# Side-chain changes in a minibinder against a Spirosoma IS110-like protein

The target was the transposase IS110-like N-terminal domain-containing protein from an unclassified Spirosoma.

Target sequence: MDIRYFIGVDVSKATLDWAVFDGKTIVLQAQSVNSPAAIRATVKLMKALPGFTVIESVGCLEHTGIYCAHLLSSLYKLKLPIWLESSLQIKKAGGLQRGKSDTIDAIRIAQYAFRFRDKMCLWHPPRPILQY

Starting minibinder sequence: GDEEIIRGFLEDIDEARDFLTDDQYRQLRETVQTPRFLRWFRAYVARQPGDPGSPEFWYRLRMEALTALLALIRLAEQ

Predicted starting complex, target first:
């Protein structure tokens, strides 16, 4: 998988913070409400980036609980690859986790995704719980 | 057993009540009590690293399952 844009998303109950890293520079930073409509609008802004396509991008987020659900469902519908990573794994990989537990931000997540892109693990909805 | 797992899920869903629509709340509470969901969840837990004696282990896995389930519900609403 050949990724051009690494999108870090810091998820809160009410808001999402976004950072897009191209491997050299943070080329976009944004904040949106945590809603499907705002997520779609934010991804639409990324279409102005040079050569942007969803299939050459990855949205990386730390699993912080149920507030991630809007982002997961919306990005999945938009066909943007999703890298959902455990907070323990991101802290272990960061090297500064013991002294920097008070804030995780979108820039750090985007840079993490670039640094560890060979270990990317894509999220998909679990098929067995799709049936009702 | 299943009753303890269900109680944990129901408590977690109730804590998130203000994030959920009425329909999402009902669907989550109903689904986590079904034999099909509980079979899936036990199989999921069996594959995960960590200490099953730890309340943190169970809380993490319940959150992962609820997040996935809510994401699926929202996909189906569209």
């Amino acid at each position: 998988m050949d990724i051009r844009y690494f999108i870090g998303v810091d998820v809160s109950k009410a808001t999402l913070d976004w950072a897009v890293f191209d491997g050299k520079t943070i080329v976009l930073q944004a904040q949106s409400v945590n809603s499907p409509a705002a997520i779609r609008a934010t991804v639409k802004l990324m279409k102005a980036l040079p050569g942007f396509t969803v299939i050459e991008s990855v949205g990386c987020l730390e699993h912080t609980g149920i507030y991630c659900a809007h982002l997961l469902s919306s990005l999945y519908k938009l066909k943007l690859p999703i890298w959902l990573e455990s907070s323990l794994q991101i802290k272990k990989a960061g090297g500064l986790q013991r002294g920097k537990s008070d804030t995780i931000d979108a820039i750090r997540i985007a840079q993490y995704a670039f640094r560890f892109r060979d270990k990317m693990c894509l999220w998909h909805p679990p098929r067995p719980i799709l049936q009702y | 057993g299943d009753e303890e797992i269900i109680r944990g899920f129901l408590e977690d869903i109730d804590e998130a009540r203000d994030f959920l629509t009425d329909d999402q709340y009902r669907q989550l509470r109903e689904t986590v009590q079904t034999p099909r969901f509980l079979r899936w969840f036990r199989a999921y837990v069996a594959r995960q690293p960590g200490d099953p004696g730890s309340p943190e282990f169970w809380y993490r896995l319940r959150m992962e399952a609820l997040t996935a389930l809510l994401a699926l519900i929202r996909l189906a609403e569209q």

All structures and binding effects described here were computed, and only experiments could confirm them.

## Round 1: leucine 75 to tyrosine

With leucine 75 changed to tyrosine, binding was predicted to drop below that of the starting design, which remained the current lead. In the binder's fourth helix, Leu75 had rested against target Ser73 and Tyr76. Tyrosine kept Tyr76 and reached Lys77, adding a backbone hydrogen bond, but left Ser73. The ring may have fitted this surface less well.

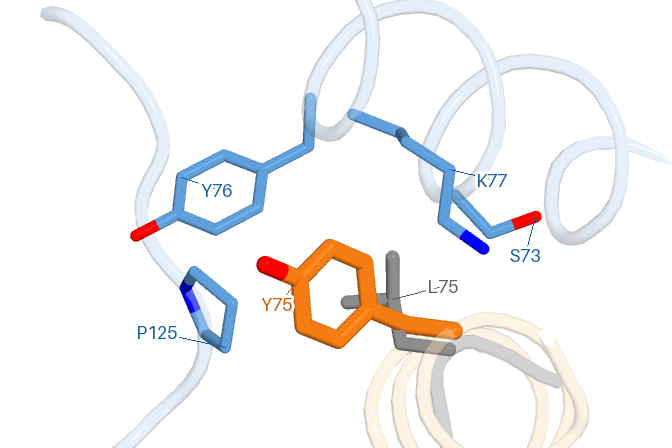
Leucine 75 to tyrosine beside target Ser73, Tyr76, Lys77 and Pro125, with the old side chain gray, the new one orange and target residues blue. In every panel, a dashed line is a polar contact in that particular model; the description keeps to bonds found in a majority of the models.

## Round 2: leucine 28 to phenylalanine

The leucine 28 to phenylalanine variant underperformed the current lead in predicted binding. Leu28, in the binder's second helix, had only grazed target Ile66, whereas phenylalanine packed against it. This added nonpolar contact did not explain the decline.

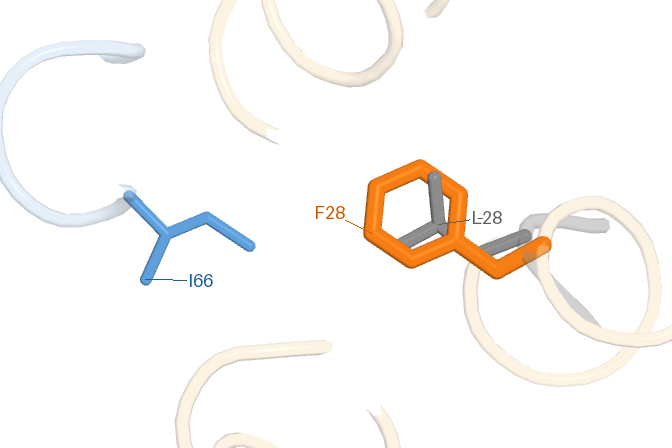
Leucine 28 to phenylalanine beside target Ile66.

## Round 3: glutamine 78 to serine

The computed effect of changing glutamine 78 to serine was neutral for binding. The binder's terminal Gln78 had touched and hydrogen-bonded to target Lys77, while the shorter serine made no lasting contact. The terminal bond seemed dispensable, although a new bond from binder Arg36 to the backbone of target Gln131 may have compensated. Glutamine was kept.

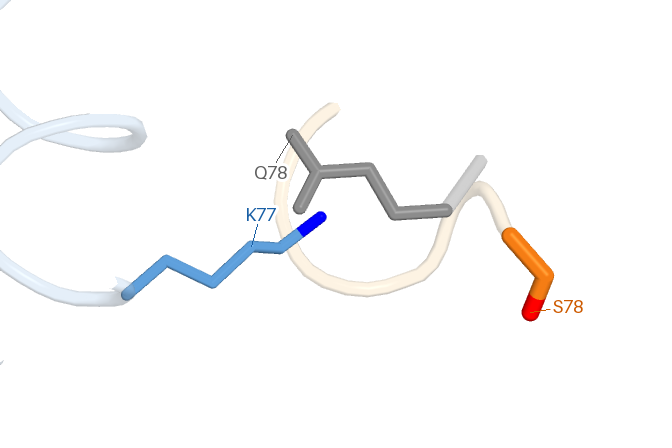
Glutamine 78 to serine beside target Lys77.

## Round 4: leucine 69 to methionine

Changing leucine 69 to methionine gave modelled binding probably indistinguishable from that of the current lead. Methionine reached from the fourth helix to target Ile129, which leucine had only brushed. However, binder Leu72 lost Ile129 and binder Trp40 lost target Pro128, suggesting that packing was merely redistributed. The change was set aside.

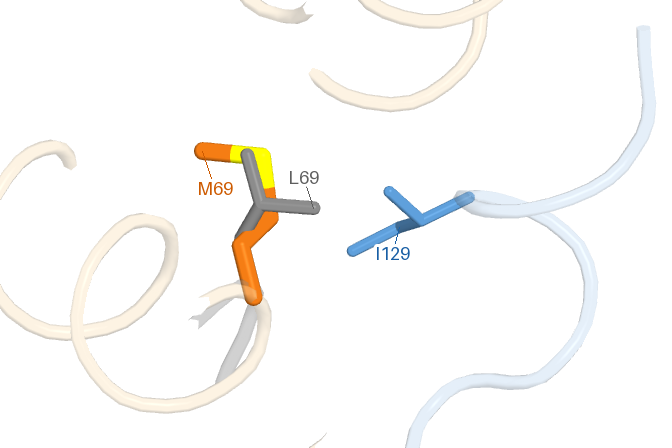
Leucine 69 to methionine near target Ile129.

## Round 5: leucine 20 to lysine

Predicted binding fell when leucine 20 was changed to lysine. Leu20, in a binder loop, had lightly touched target Ile66, and lysine found no stable partner. Nearby, binder Ala16 shifted from target Ile66 to Tyr67. A charge here may have unsettled the local nonpolar packing, and leucine stayed.

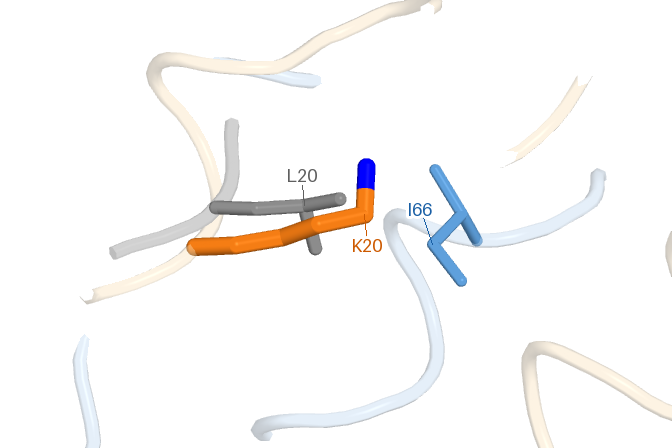
Leucine 20 to lysine near target Ile66.

## Round 6: leucine 75 to glutamine

The leucine 75 to glutamine variant fell far short of the current lead in predicted binding. Where leucine had packed against target Ser73 and Tyr76, glutamine only skimmed the surface, and binder Leu72 also lost target Ile129. Together with the tyrosine result, this suggested that the site preferred an aliphatic side chain to a polar or aromatic one.

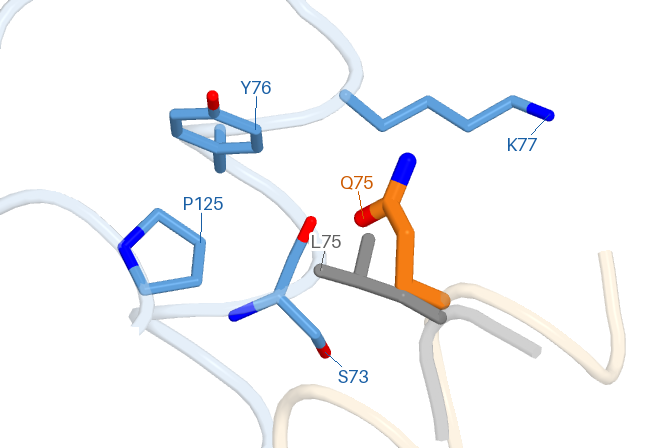
Leucine 75 to glutamine with target Ser73, Tyr76, Lys77 and Pro125.

## Round 7: threonine 67 to tyrosine

The predicted effect of changing threonine 67 to tyrosine was unfavorable for binding. Thr67, in the binder's fourth helix, had sat against target His63, Ile66, Cys68 and Ala69, hydrogen-bonding to the backbone of Gly65 and Ile66. Tyrosine extended to target Leu72 and Leu84 but gave up the Ile66 bond, while binder Arg74 lost target His70. The wider contact apparently did not repay these losses.

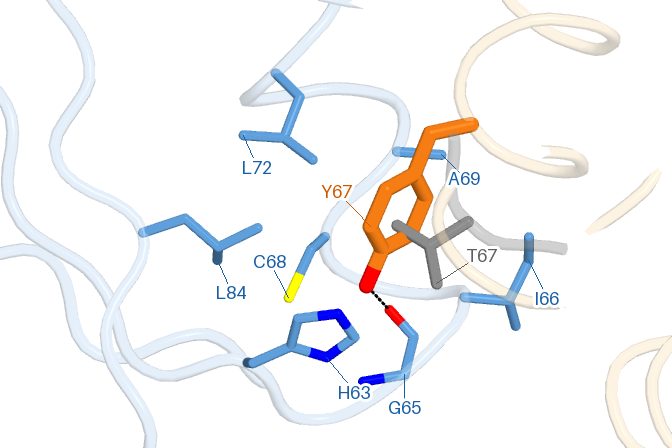
Threonine 67 to tyrosine among target His63, Gly65, Ile66, Cys68, Ala69, Leu72 and Leu84.

## Round 8: methionine 63 to tyrosine

Changing methionine 63 to tyrosine gave computed binding that was probably looser than the current lead's. Met63, in the binder's fourth helix, had made only glancing contact with target His63, Gly65 and Ile66. Tyrosine lay against Gly65 without forming a hydrogen bond. A rigid ring may have suited this loop poorly, though the contacts left the cause unclear.

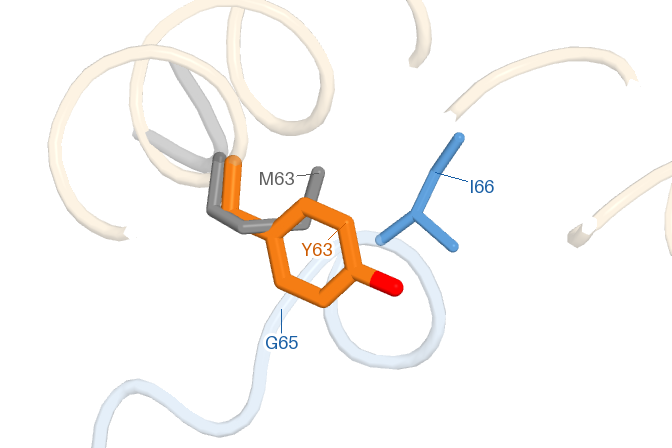
Methionine 63 to tyrosine beside target Gly65 and Ile66.

## Round 9: threonine 67 to phenylalanine

With threonine 67 changed to phenylalanine, predicted binding dropped sharply. Like tyrosine, phenylalanine reached target Leu72 and Leu84, but it had no hydroxyl and bonded to neither Gly65 nor Ile66. Covering these target backbone groups without offering a polar partner plausibly explained the larger penalty. Threonine was retained.

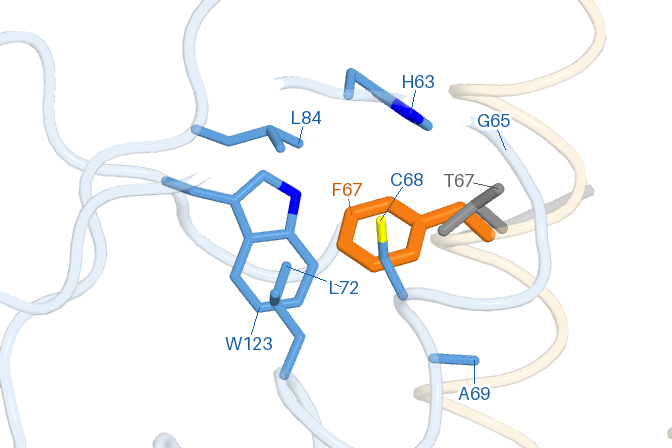
Threonine 67 to phenylalanine among target His63, Gly65, Cys68, Ala69, Leu72, Leu84 and Trp123.

## Round 10: alanine 71 to valine

The alanine 71 to valine variant outperformed the current lead in predicted binding and replaced it. Ala71, in the binder's fourth helix, had packed only against target Trp123. Valine kept that contact and added target Ala69, Leu72, Ser73 and Pro125. Its branched side chain appeared to fill a largely nonpolar space between the target's helix and the loop carrying Trp123.

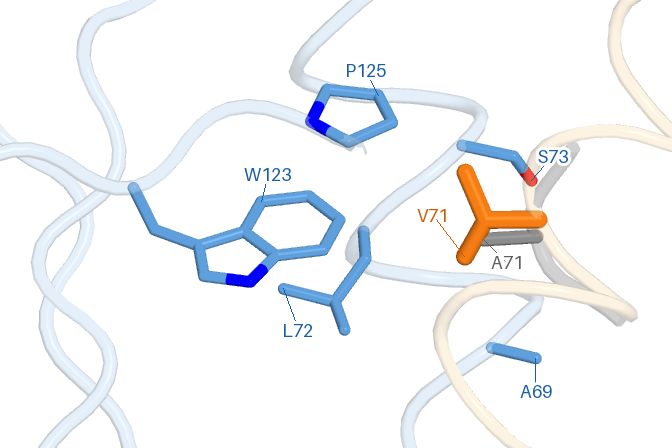
Alanine 71 to valine among target Ala69, Leu72, Ser73, Trp123 and Pro125.

## Round 11: leucine 70 to glutamine

The modelled effect of changing leucine 70 to glutamine was strongly unfavorable for binding. Either side chain reached from the fourth helix to target Ile66 and Ala69, so the cost probably arose from placing an amide against nonpolar groups. Binder Arg74 also lost its contact with target Pro36 and its hydrogen bond to Ser73. Leucine was kept.

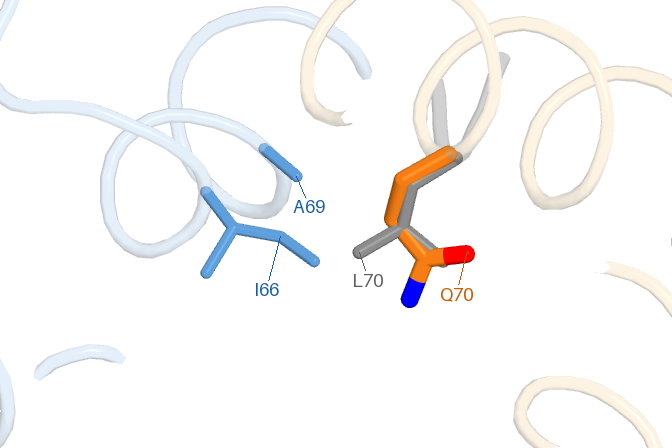
Leucine 70 to glutamine beside target Ile66 and Ala69.

## Round 12: methionine 63 to glutamine

Changing methionine 63 to glutamine gave predicted binding that was probably tighter than the current lead's, and the change was carried forward with Val71. Methionine had by now rested on target Gly65. Glutamine preserved that contact and hydrogen-bonded to the backbone of Ile66, which binder Leu66 also came to touch. Although other contacts shifted too, the flexible amide seemed to supply a polar partner that neither methionine nor tyrosine had provided.

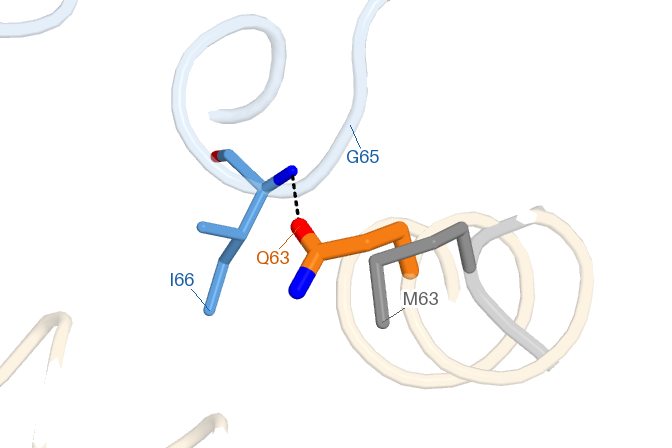
Methionine 63 to glutamine beside target Gly65 and Ile66.

## Round 13: valine 71 to glutamine

Binding was predicted to weaken when valine 71 was changed to glutamine. The amide bonded to the backbone of target Ala69 and touched Pro126, but valine's packing against target Ala69, Leu72, Ser73 and Trp123 disappeared. Compact nonpolar filling appeared to matter more here than a hydrogen bond, and valine stayed.

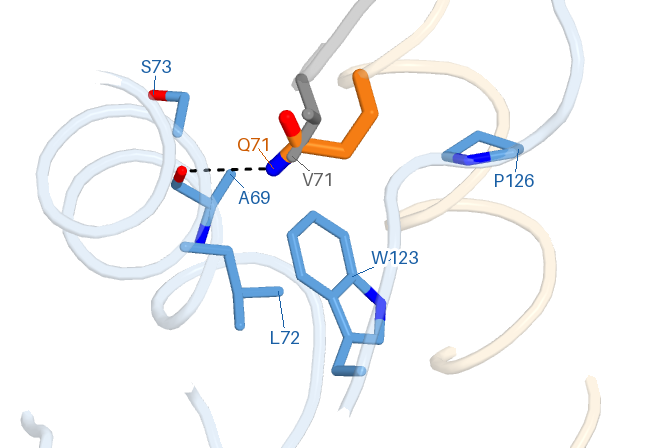
Valine 71 to glutamine among target Ala69, Leu72, Ser73, Trp123 and Pro126.

## Round 14: glutamate 64 to serine

The glutamate 64 to serine variant paralleled the current lead in predicted binding and was not adopted. Glu64, in the binder's fourth helix, had leaned on target His63, whereas serine hydrogen-bonded to it. The even exchange suggested that neither length nor negative charge was essential here.

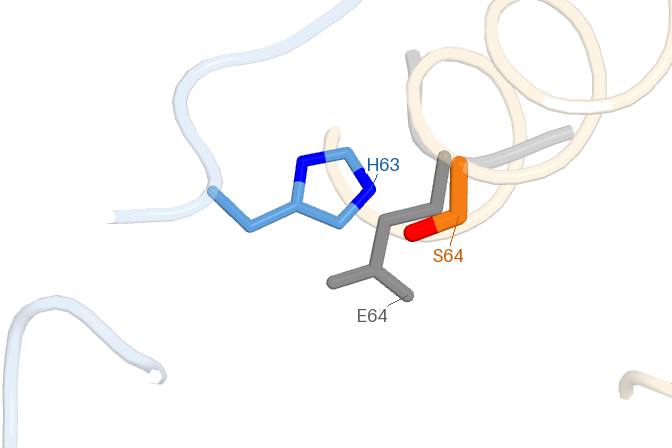
Glutamate 64 to serine beside target His63.

## Round 15: aspartate 18 to tryptophan

The computed effect of changing aspartate 18 to tryptophan was neutral for binding. Asp18, in the binder's first helix, had formed a salt bridge with target Lys13. Tryptophan instead lay against target Lys13, Ala14 and Tyr67, hydrogen-bonding to the last. These contacts seemed to balance the lost charge pair, and aspartate remained.

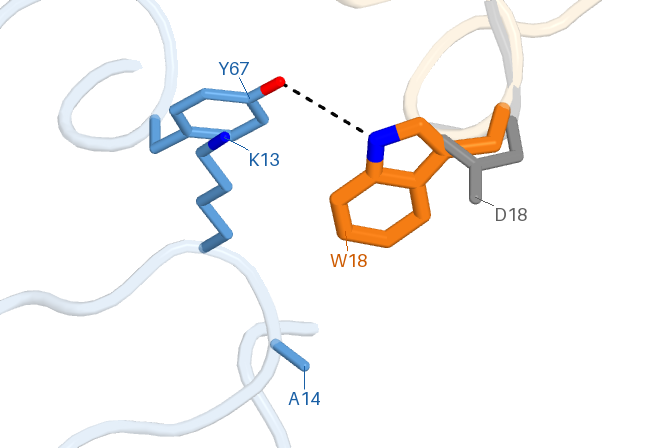
Aspartate 18 to tryptophan with target Lys13, Ala14 and Tyr67.

## Round 16: phenylalanine 19 to tyrosine

Changing phenylalanine 19 to tyrosine left modelled binding probably no different from the current lead's. Phe19, in the binder's first helix, had contacted target Asn34, Tyr67 and His70. Tyrosine exchanged Asn34 for Ile66 and bonded to the backbone of Tyr67 and His70, but binder Asp18 lost its salt bridge. Gains and losses may have cancelled, and phenylalanine was kept.

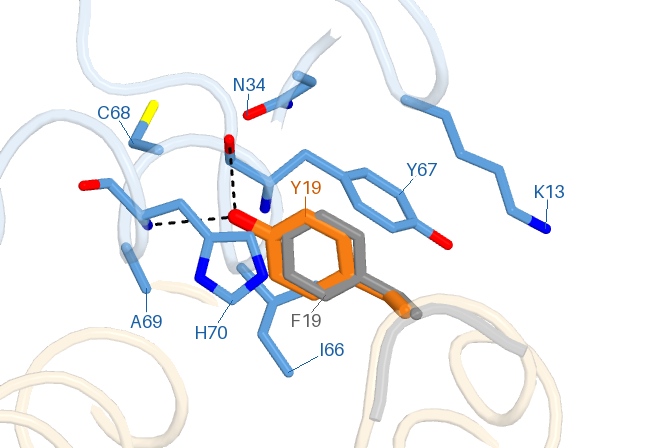
Phenylalanine 19 to tyrosine with target residues including Lys13, Asn34, Ile66, Tyr67 and His70.

## Round 17: threonine 67 to valine

With threonine 67 changed to valine, predicted binding declined, leaving the current lead in place. Valine resembled threonine in shape and touched target His63, Gly65 and Ile66, but lacked its hydrogen bonds to their loop's backbone. Because size hardly changed, this comparison pointed most directly to a role for the hydroxyl.

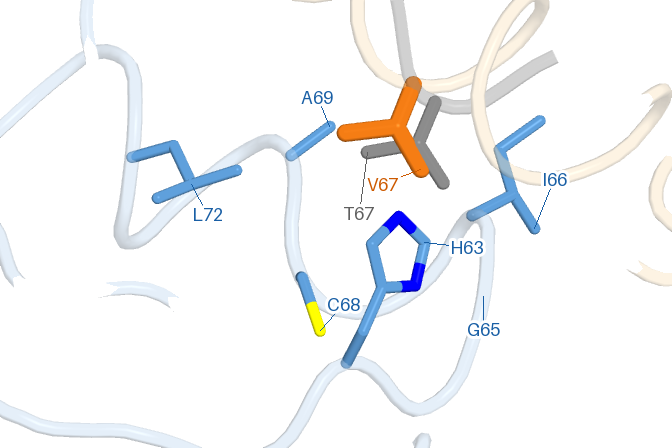
Threonine 67 to valine among target His63, Gly65, Ile66, Cys68, Ala69 and Leu72.

## Round 18: glutamate 15 to lysine

The glutamate 15 to lysine variant roughly matched the current lead in predicted binding and was not retained. At this first-helix position, both side chains scarcely reached target Lys13 and Tyr67, which probably explained why reversing the charge mattered so little.

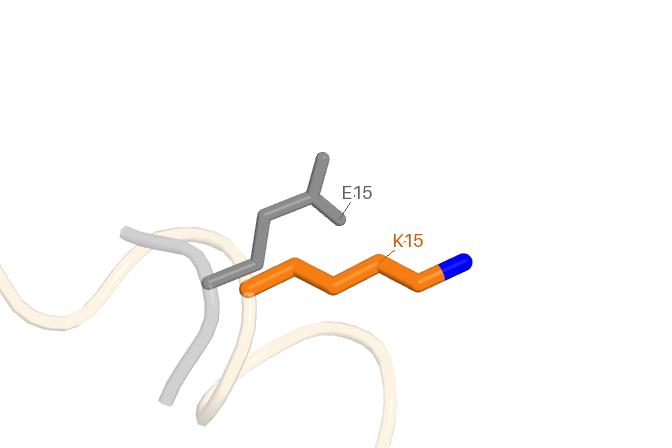
Glutamate 15 to lysine, with no target residue close enough to be drawn.

## The resulting design

The best design combined alanine 71 to valine with methionine 63 to glutamine. Its predicted binding was far better than that of the starting design, and its interface was modelled with confidence.

Final sequence: GDEEIIRGFLEDIDEARDFLTDDQYRQLRETVQTPRFLRWFRAYVARQPGDPGSPEFWYRLRQEALTALLVLIRLAEQ

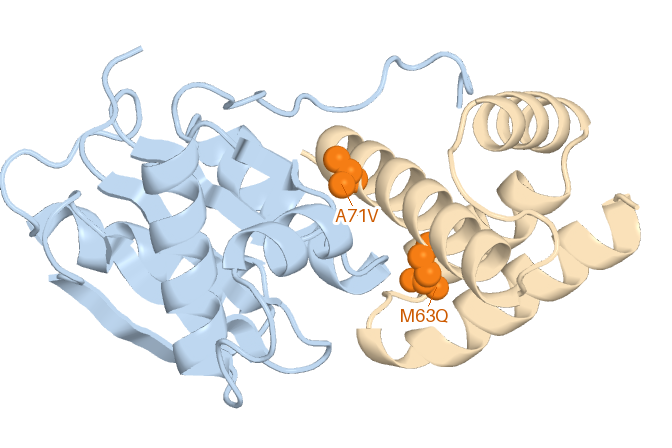
The final complex, with the target pale blue, the binder pale orange and the changed binder side chains, Gln63 and Val71, as orange spheres.

## What the predictions favored

The binder's fourth helix carried most of the interface. Facing the target backbone at Gly65 and Ile66, the predictions favored polar side chains able to form hydrogen bonds, namely binder Gln63 and Thr67. Further along, they favored aliphatic packing: binder Leu70 against target Ile66 and Ala69, binder Val71 between the target helix and Trp123, and binder Leu75 against target Ser73 and Tyr76.

The surrounding binder positions were more permissive. Position 19 accepted phenylalanine or tyrosine against target Tyr67 and His70, and positions 15, 18, 64, 69 and 78 each tolerated the replacement tried. Binder Arg36, Phe37 and Trp40 met the target stretch from Ile129 to Gln131, but their preferences went untested.

The predictions argued against aromatic rings at binder positions 28, 63, 67 and 75, lysine at 20, glutamine at 70, 71 or 75, and removal of the hydroxyl at 67. Extra contact alone was often insufficient, and the predicted gains came where a side chain's size and polarity appeared to match the surface it faced.